Biochemist: The target is a DUF5988 family protein from Lentzea: MTHHRVVLHGGPELSGTTRVCEVEDLSHSVKMIHGNGREHFTYSGATADVDGEELPRFDWVGRTKFAE

The starting nanobody is: DVQLVESGGGLVQAGGSLRLSCAASGFTISKYLLYWGRQAPGKGREWVSGIDSITDNTAYASSVKGRFTISRDNAKNTLYLQMNNLKPEDTALYYCVKDRHPSQSDDPSPDEYDYWGQGTQVTVSS

Structure prediction before any mutation:
Amino acid sequence: MTHHRVVLHGGPELSGTTRVCEVEDLSHSVKMIHGNGREHFTYSGATADVDGEELPRFDWVGRTKFAE
Amino acid sequence: DVQLVESGGGLVQAGGSLRLSCAASGFTISKYLLYWGRQAPGKGREWVSGIDSITDNTAYASSVKGRFTISRDNAKNTLYLQMNNLKPEDTALYYCVKDRHPSQSDDPSPDEYDYWGQGTQVTVSS
């Protein structure tokens, strides 16, 4: 399995938080748990510098809540 | 076929502990966001705790934070909920839930549909 080290950026409830993770496919969206919901990110086509490493950047596009 | 089978429920006195298990089949838990929900008698469903597959982040409802711990064992394809310091208010049918789409997906629509297990009853007596 090929994977990419990427950075997740943005989100109104995620204020200034940068998260590095590994993904299998840059063309697929990413969702991450946060509180009672999921934060969704999509590849920006750009990179960001994280501790001296240029990583593909995913940008926040929305939030969906869990069913309750 | 996707199946989620909960177990480990039972009758316990307040202050006690239980560990719930959710055995999954038909999909690989390491690729999905998973969570526990519960439904008390006569009440709506309540989200309890979740764990994602991308960052391994966990999250908890405020009513259970500090008392419940979600975890998973990818080798056994099983999700767990450790419940400590149980209260009568925790009495409910507990069920595990799988998001419709993997944590990485080419489907642009938001997840609005989850797969639910049958549930395991937890009853906390005072």
């Amino acid at each position: 399995m090929t994977h990419h080290r990427v950075v997740l950026h943005g989100g109104p409830e995620l204020s200034g938080t940068t998260r590095v993770c590994e993904v299998e496919d840059l063309s697929h969206s990413v969702k991450m748990i946060h509180g009672n919901g999921r934060e969704h990110f999509t590849y920006s086509g750009a990179t960001a510098d994280v501790d001296g490493e240029e990583l593909p950047r995913f940008d926040w596009v929305g939030r969906t809540k869990f069913a309750e | 076929d996707v199946q989620l089978v909960e177990s480990g429920g039972g009758l316990v006195q307040a202050g006690g502990s239980l560990r719930l298990s959710c055995a999954a089949s038909g999909f690989t838990i390491s690729k999905y966001l998973l969570y526990w929900g519960r439904q008390a008698p006569g009440k709506g469903r309540e989200w309890v705790s979740g764990i994602d597959s991308i960052t391994d982040n966990t999250a908890y409802a405020s009513s259970v934070k500090g008392r419940f711990t979600i975890s998973r064992d990818n080798a056994k394809n099983t999700l767990y909920l450790q419940m400590n310091n149980l209260k009568p208010e925790d009495t409910a049918l507990y069920y595990c839930v799988k998001d419709r789409h993997p944590s990485q997906s080419d489907d642009p629509s938001p997840d609005e549909y989850d797969y639910w297990g049958q549930g395991t009853q937890v009853t906390v007596s005072s």

Structural biologist: Every structure and every verdict on binding here comes from prediction, not measurement.

Biochemist: Numbering sequentially along each chain, what does S103A/S105L/D114S do to the nanobody?

Structural biologist: It is computed to be strongly unfavorable. Originally, binder Ser103 and Ser105 pair backbone to backbone with target Lys31 and Ser29, while binder Asp114 has no stable partner. The mutant cannot be docked reliably, and no single replacement can be blamed.

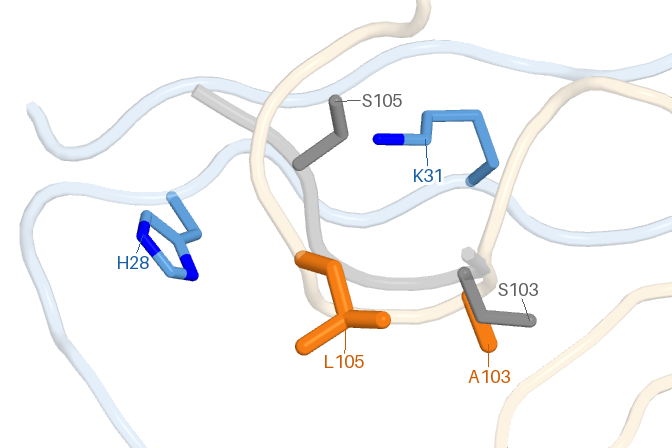
S105L and S103A near target His28 and Lys31, with old side chains gray, new ones orange and target residues blue. In every panel, a dashed line is a polar contact in that particular model; a bond that most other predictions lack is treated as absent in the text.

Biochemist: And P110L/E112A/D114L?

Structural biologist: That is computed to be favorable and becomes the parent sequence. Binder Pro110 only grazes target Thr64, whereas Leu110 rests against target His40. Two unengaged acids also go: Ala112 brushes target Arg38, Thr64 and Lys65, and Leu114 meets target Phe66 and Ala67. Added nonpolar contact plausibly outweighs binder Ala59 losing target Ile33, though the credit belongs to the set.

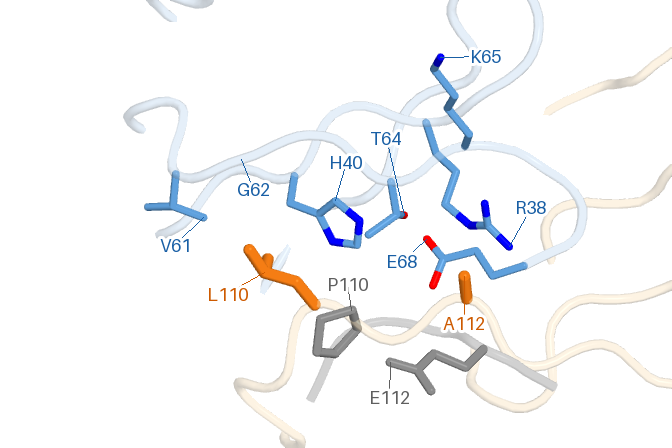
E112A and P110L with target residues including Arg38, His40, Thr64 and Lys65.

Biochemist: What about S105L alone?

Structural biologist: It is computed to be unfavorable. Leucine reaches target His28 but gives up this position's hydrogen bonds to target Ser29. Binder Asp106 picks up a Ser29 bond, among other gains, yet binder His101 loses target Lys31 and Leu110 loses target His40. The larger side chain may shift the CDR3 loop.

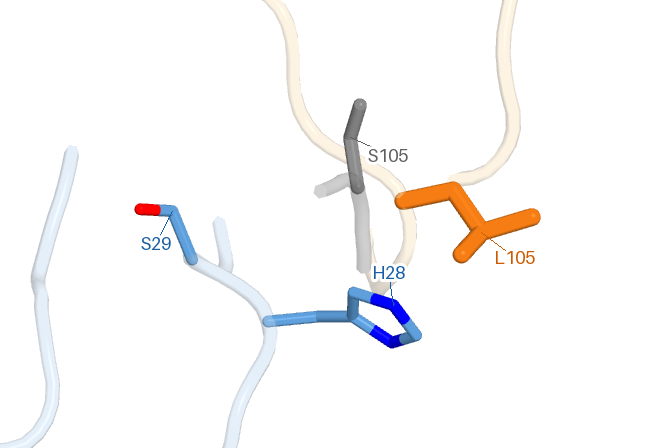
S105L beside target His28 and Ser29.

Biochemist: How does S103T fare?

Structural biologist: This replacement is computed to be unfavorable. The backbone bond to target Lys31 survives, and binder Tyr35 even gains a hydrogen bond to target Arg38, so the contacts don't explain the decline.

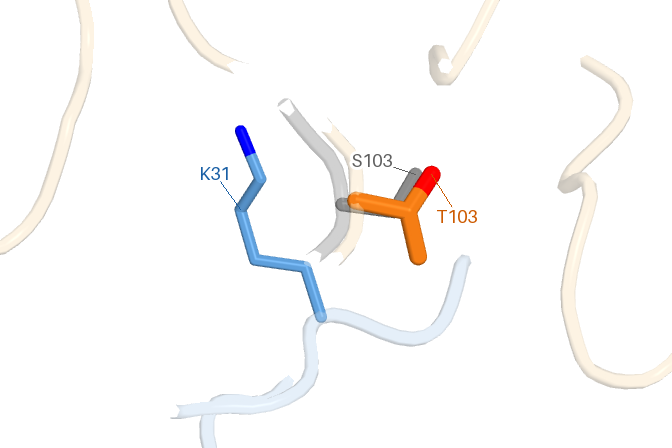
S103T beside target Lys31.

Biochemist: What happens with D52S, in CDR2?

Structural biologist: The result is computed to be unfavorable. Both residues hydrogen-bond to the backbone of target Ile33, but only aspartate also packs against that residue. Losing this fit may matter more than the gains elsewhere, such as binder Thr55 touching target Cys21.

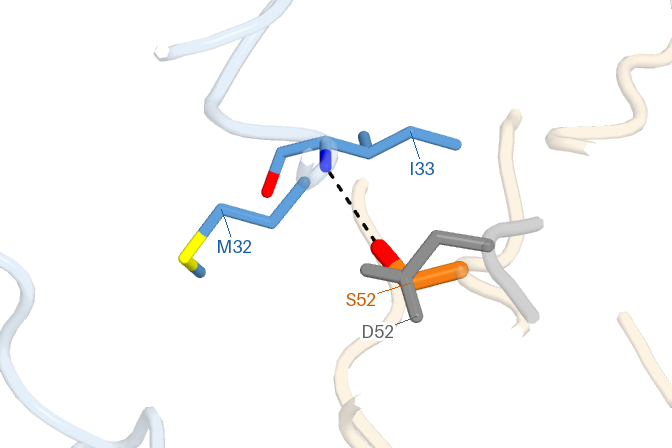
D52S beside target Met32 and Ile33.

Biochemist: And G50S/H101N/S105A?

Structural biologist: Together they are computed to be very unfavorable, leaving no dependable binding mode. In the parent sequence, Gly50 skims target Ile33, while His101 and Ser105 bond through their backbones to target Lys31 and Ser29. Crowding or a reshaped loop could be responsible.

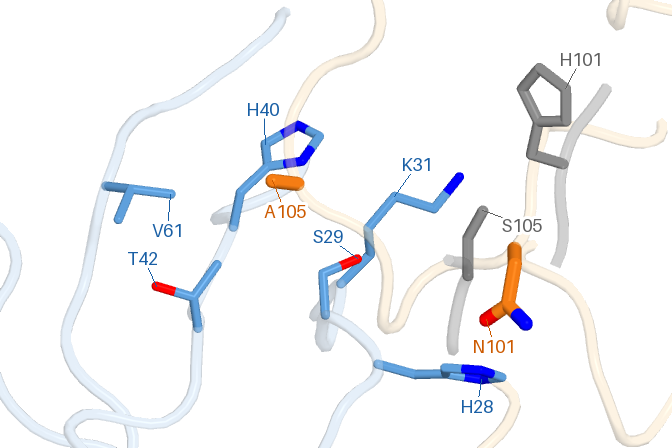
S105A and H101N, overlaid on the earlier design's pose, near target His28, Ser29, Lys31 and His40.

Biochemist: What comes of L33D/I54Y/A112D?

Structural biologist: This mutant is computed to be strongly unfavorable, with no credible placement. Binder Leu33 normally lies against target Lys31, Ile33 and Arg38, Ile54 against target Cys21, and Ala112 makes only glancing contacts. Putting a charge in leucine's packed site may be costly, but that replacement isn't isolated.

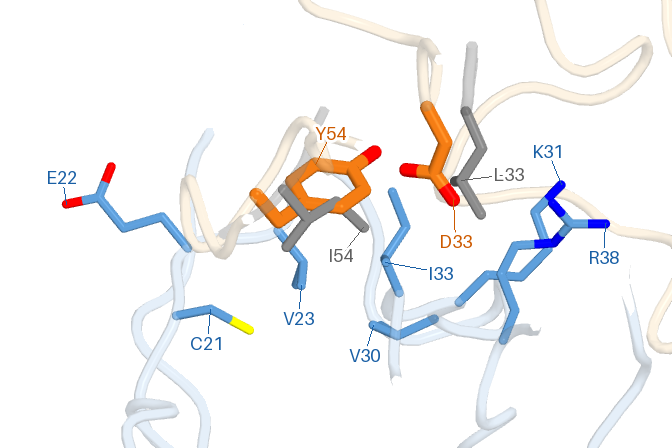
L33D and I54Y near target Cys21, Lys31, Ile33 and Arg38.

Biochemist: How about L33Y/I54Y/S103R?

Structural biologist: It too is computed to be highly unfavorable, and its position on the target is unresolved. All three side chains grow, at sites facing target Ile33, Cys21 and Lys31 respectively, so crowding is a reasonable guess.

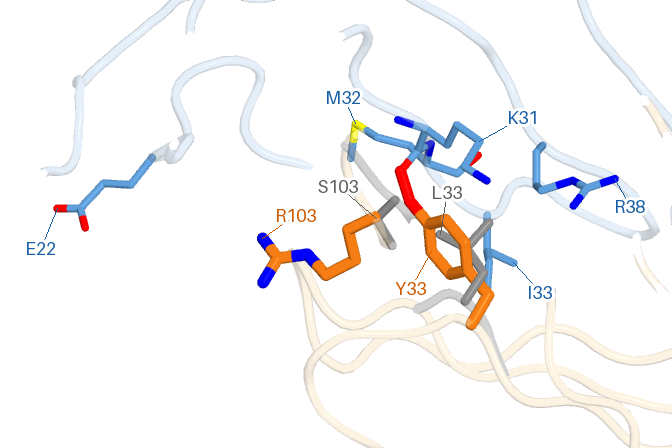
L33Y and S103R near target Lys31, Met32, Ile33 and Arg38.

Biochemist: And Y35P/N57V/S103D?

Structural biologist: That combination is computed to be sharply unfavorable, and no reliable complex emerges. Proline removes the binder ring that contacts target Ile33 and Phe66, and may distort its strand. Binder Asn57 has no lasting contact to lose, but Ser103 pairs with target Lys31, so the cause remains open.

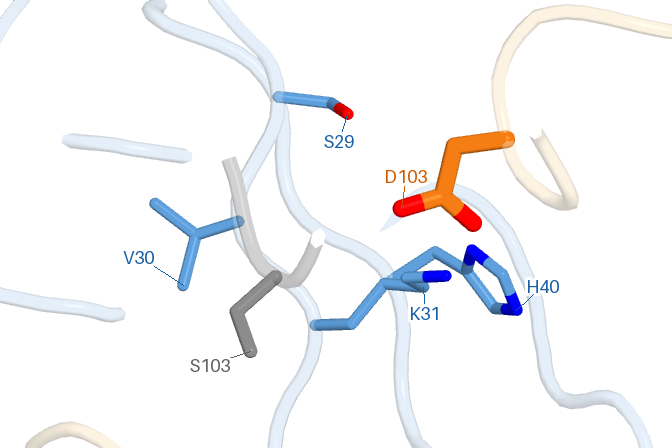
S103D, overlaid on the earlier design's pose, near target Ser29, Val30, Lys31 and His40.

Biochemist: What does L110Y do?

Structural biologist: Tyrosine there is computed to be unfavorable. It keeps leucine's contact with target His40 and adds target Val61 and Thr64. The contacts give no clear reason, but touching more residues evidently needn't mean a better fit.

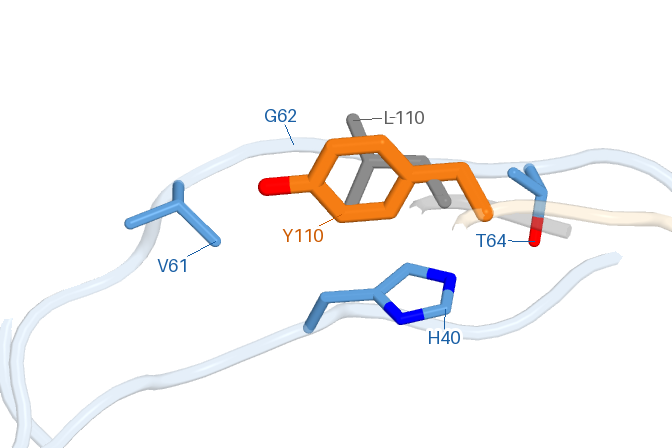
L110Y among target His40, Val61, Gly62 and Thr64.

Biochemist: What does Y35W do?

Structural biologist: Tryptophan is computed to be favorable, and joins the parent sequence. Like tyrosine it contacts target Ile33 and Phe66, but it also reaches target Gly37 and Arg38. The broader ring probably covers this patch more fully, even though binder Leu33 loses target Ile33 and binder Leu114 loses target Ala67.

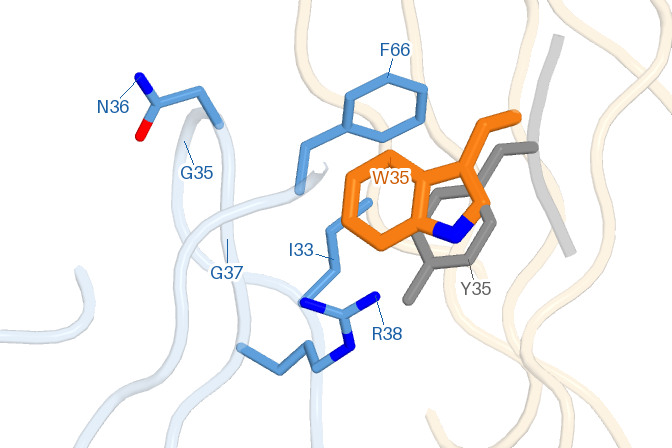
Y35W near target Ile33, Gly37, Arg38 and Phe66.

Biochemist: And A112G?

Structural biologist: The effect is computed to be severely unfavorable. Binder Ala112 now sits against target Glu68, and with glycine the nanobody has no convincing placement. Removing the methyl group may both cost packing and loosen the loop.

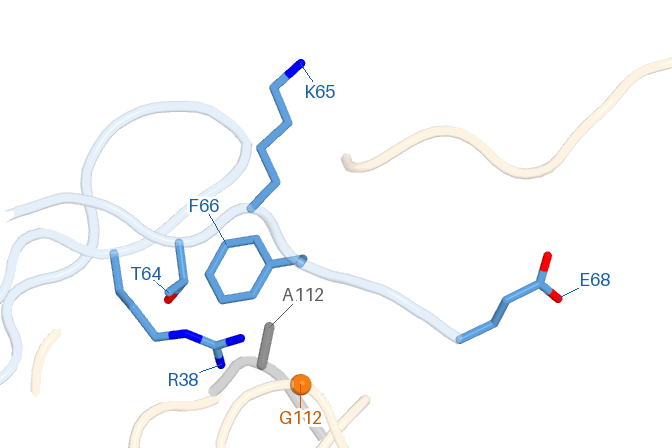
A112G near target Arg38, Thr64, Phe66 and Glu68.

Biochemist: How does L33I/W35Y/L114D compare?

Structural biologist: It is computed to be strongly unfavorable. The new isoleucine adds contacts with target Met32 and Phe66, but binder Tyr35 keeps only Phe66 from tryptophan's patch. Binder Asp114 trades Phe66 for a salt bridge to target Arg38, and binder Val97 also loses Phe66. The new contacts apparently cannot repay the lost packing.

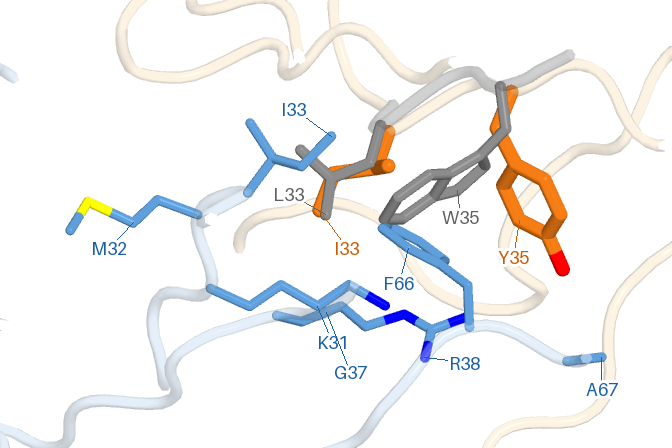
L33I and W35Y near target Lys31, Met32, Ile33, Arg38 and Phe66.

Biochemist: What about N57D/S105E/L114D?

Structural biologist: These are computed to be very unfavorable, without a trustworthy docked structure. In the parent sequence, Asn57 bonds to target Thr17, Ser105 to target Ser29, and Leu114 covers target Phe66. Acids may suit these sites poorly, though their effects can't be separated.

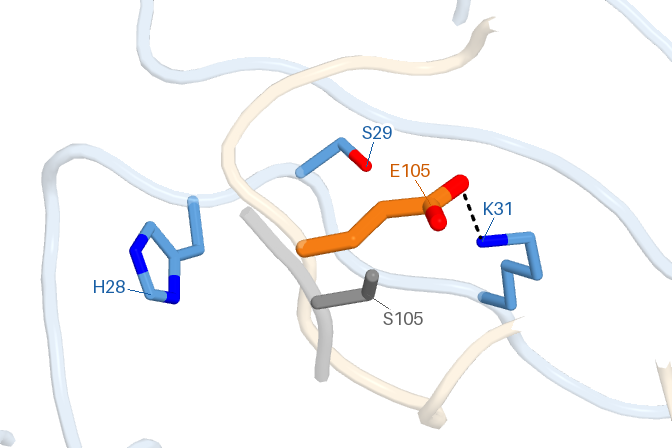
S105E near target His28, Ser29 and Lys31.

Biochemist: And D107L?

Structural biologist: It is computed to be about neutral, so Asp107 stays. Either residue only brushes target Ser29, and contacts gained elsewhere, including binder Ala112 with target Thr64, bring no clear benefit.

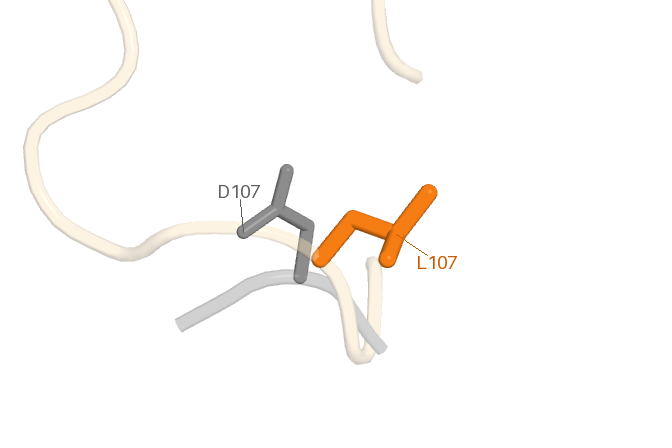
D107L, with no target residue close enough to be drawn.

Biochemist: What happens with H101S/D106S/P108L?

Structural biologist: This mutant is computed to be favorable and takes over as the parent sequence. Binder Ser101 retains the backbone bond to target Lys31, and Ser106 still contacts target His28. Where Pro108 has no steady partner, Leu108 lies against target His28 and Ser29. That packing could explain the gain, but either serine may contribute.

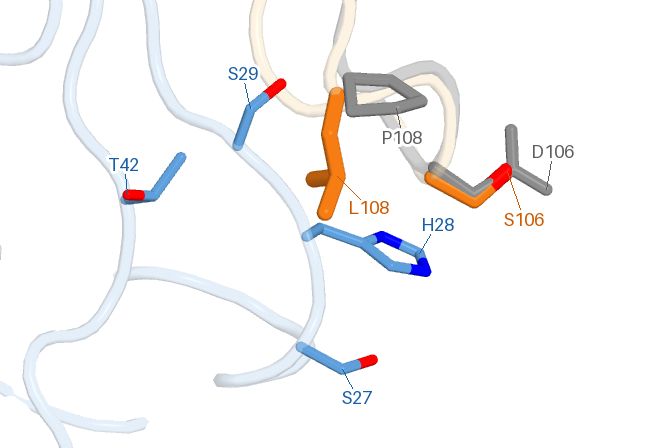
P108L and D106S near target Ser27, His28, Ser29 and Thr42.

Biochemist: How about N57G?

Structural biologist: The replacement is computed to be essentially neutral and isn't kept. In this background, neither asparagine nor glycine holds a consistent target contact.

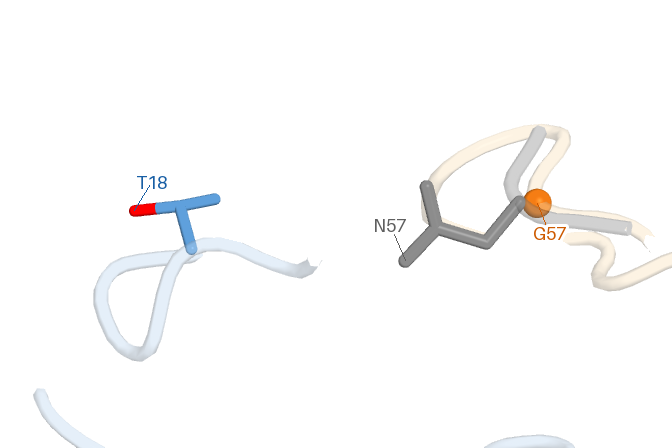
N57G near target Thr18.

Biochemist: And D52L?

Structural biologist: Leucine here is computed to be strongly unfavorable, with no well-defined complex. Its side chain cannot replace aspartate's hydrogen bond to the backbone of target Ile33, which may explain why the setback is larger than with serine.

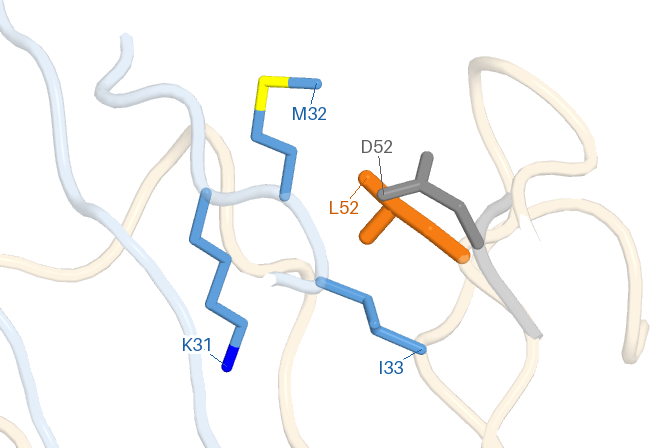
D52L, overlaid on the earlier design's pose, beside target Lys31, Met32 and Ile33.

Biochemist: Which design comes out best overall?

Structural biologist: The one carrying Y35W/H101S/D106S/P108L/P110L/E112A/D114L. It is computed to be far more favorable than the start, with moderate confidence in its predicted interface. Its sequence is: DVQLVESGGGLVQAGGSLRLSCAASGFTISKYLLWWGRQAPGKGREWVSGIDSITDNTAYASSVKGRFTISRDNAKNTLYLQMNNLKPEDTALYYCVKDRSPSQSSDLSLDAYLYWGQGTQVTVSS

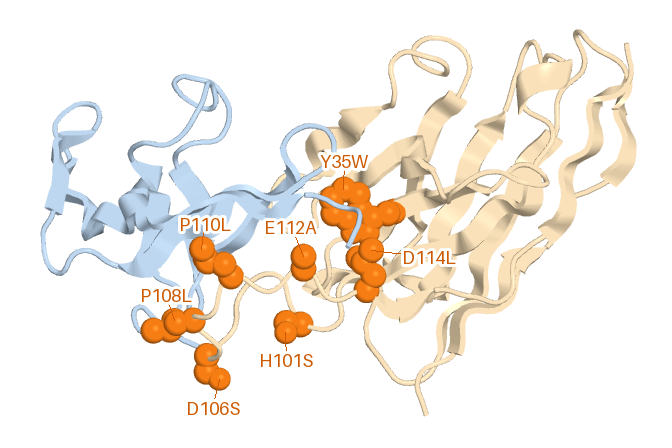
The whole final complex, with the target pale blue, the binder pale orange and side chains that differ from the start as orange spheres.

Biochemist: So what does this target want from a binder?

Structural biologist: The predictions favor nonpolar cover around target Phe66, supplied by binder Trp35, Trp47, Val97, Leu114 and Trp116, with binder Leu33 against nearby target Ile33. Trp35 is the only improvement isolated by a single replacement. Binder leucines at 108 and 110, each introduced within a group, cover target His28 and His40.

Polar contacts complete the modelled interface. Binder Asp52 bonds to the backbone of target Ile33, and the small serines at 103 and 105 pair with the backbone of target Lys31 and Ser29. Binder Asp99 forms salt bridges with target Lys31 and Arg38, and Asp111 with that same lysine, although neither acid is varied.

The predictions disfavor extra bulk at binder positions 103, 105 and 110, glycine in place of Ala112, and serine or leucine at 52. Mutants that replace Leu33 or put an acid back at 114 also fare badly, though always alongside other replacements.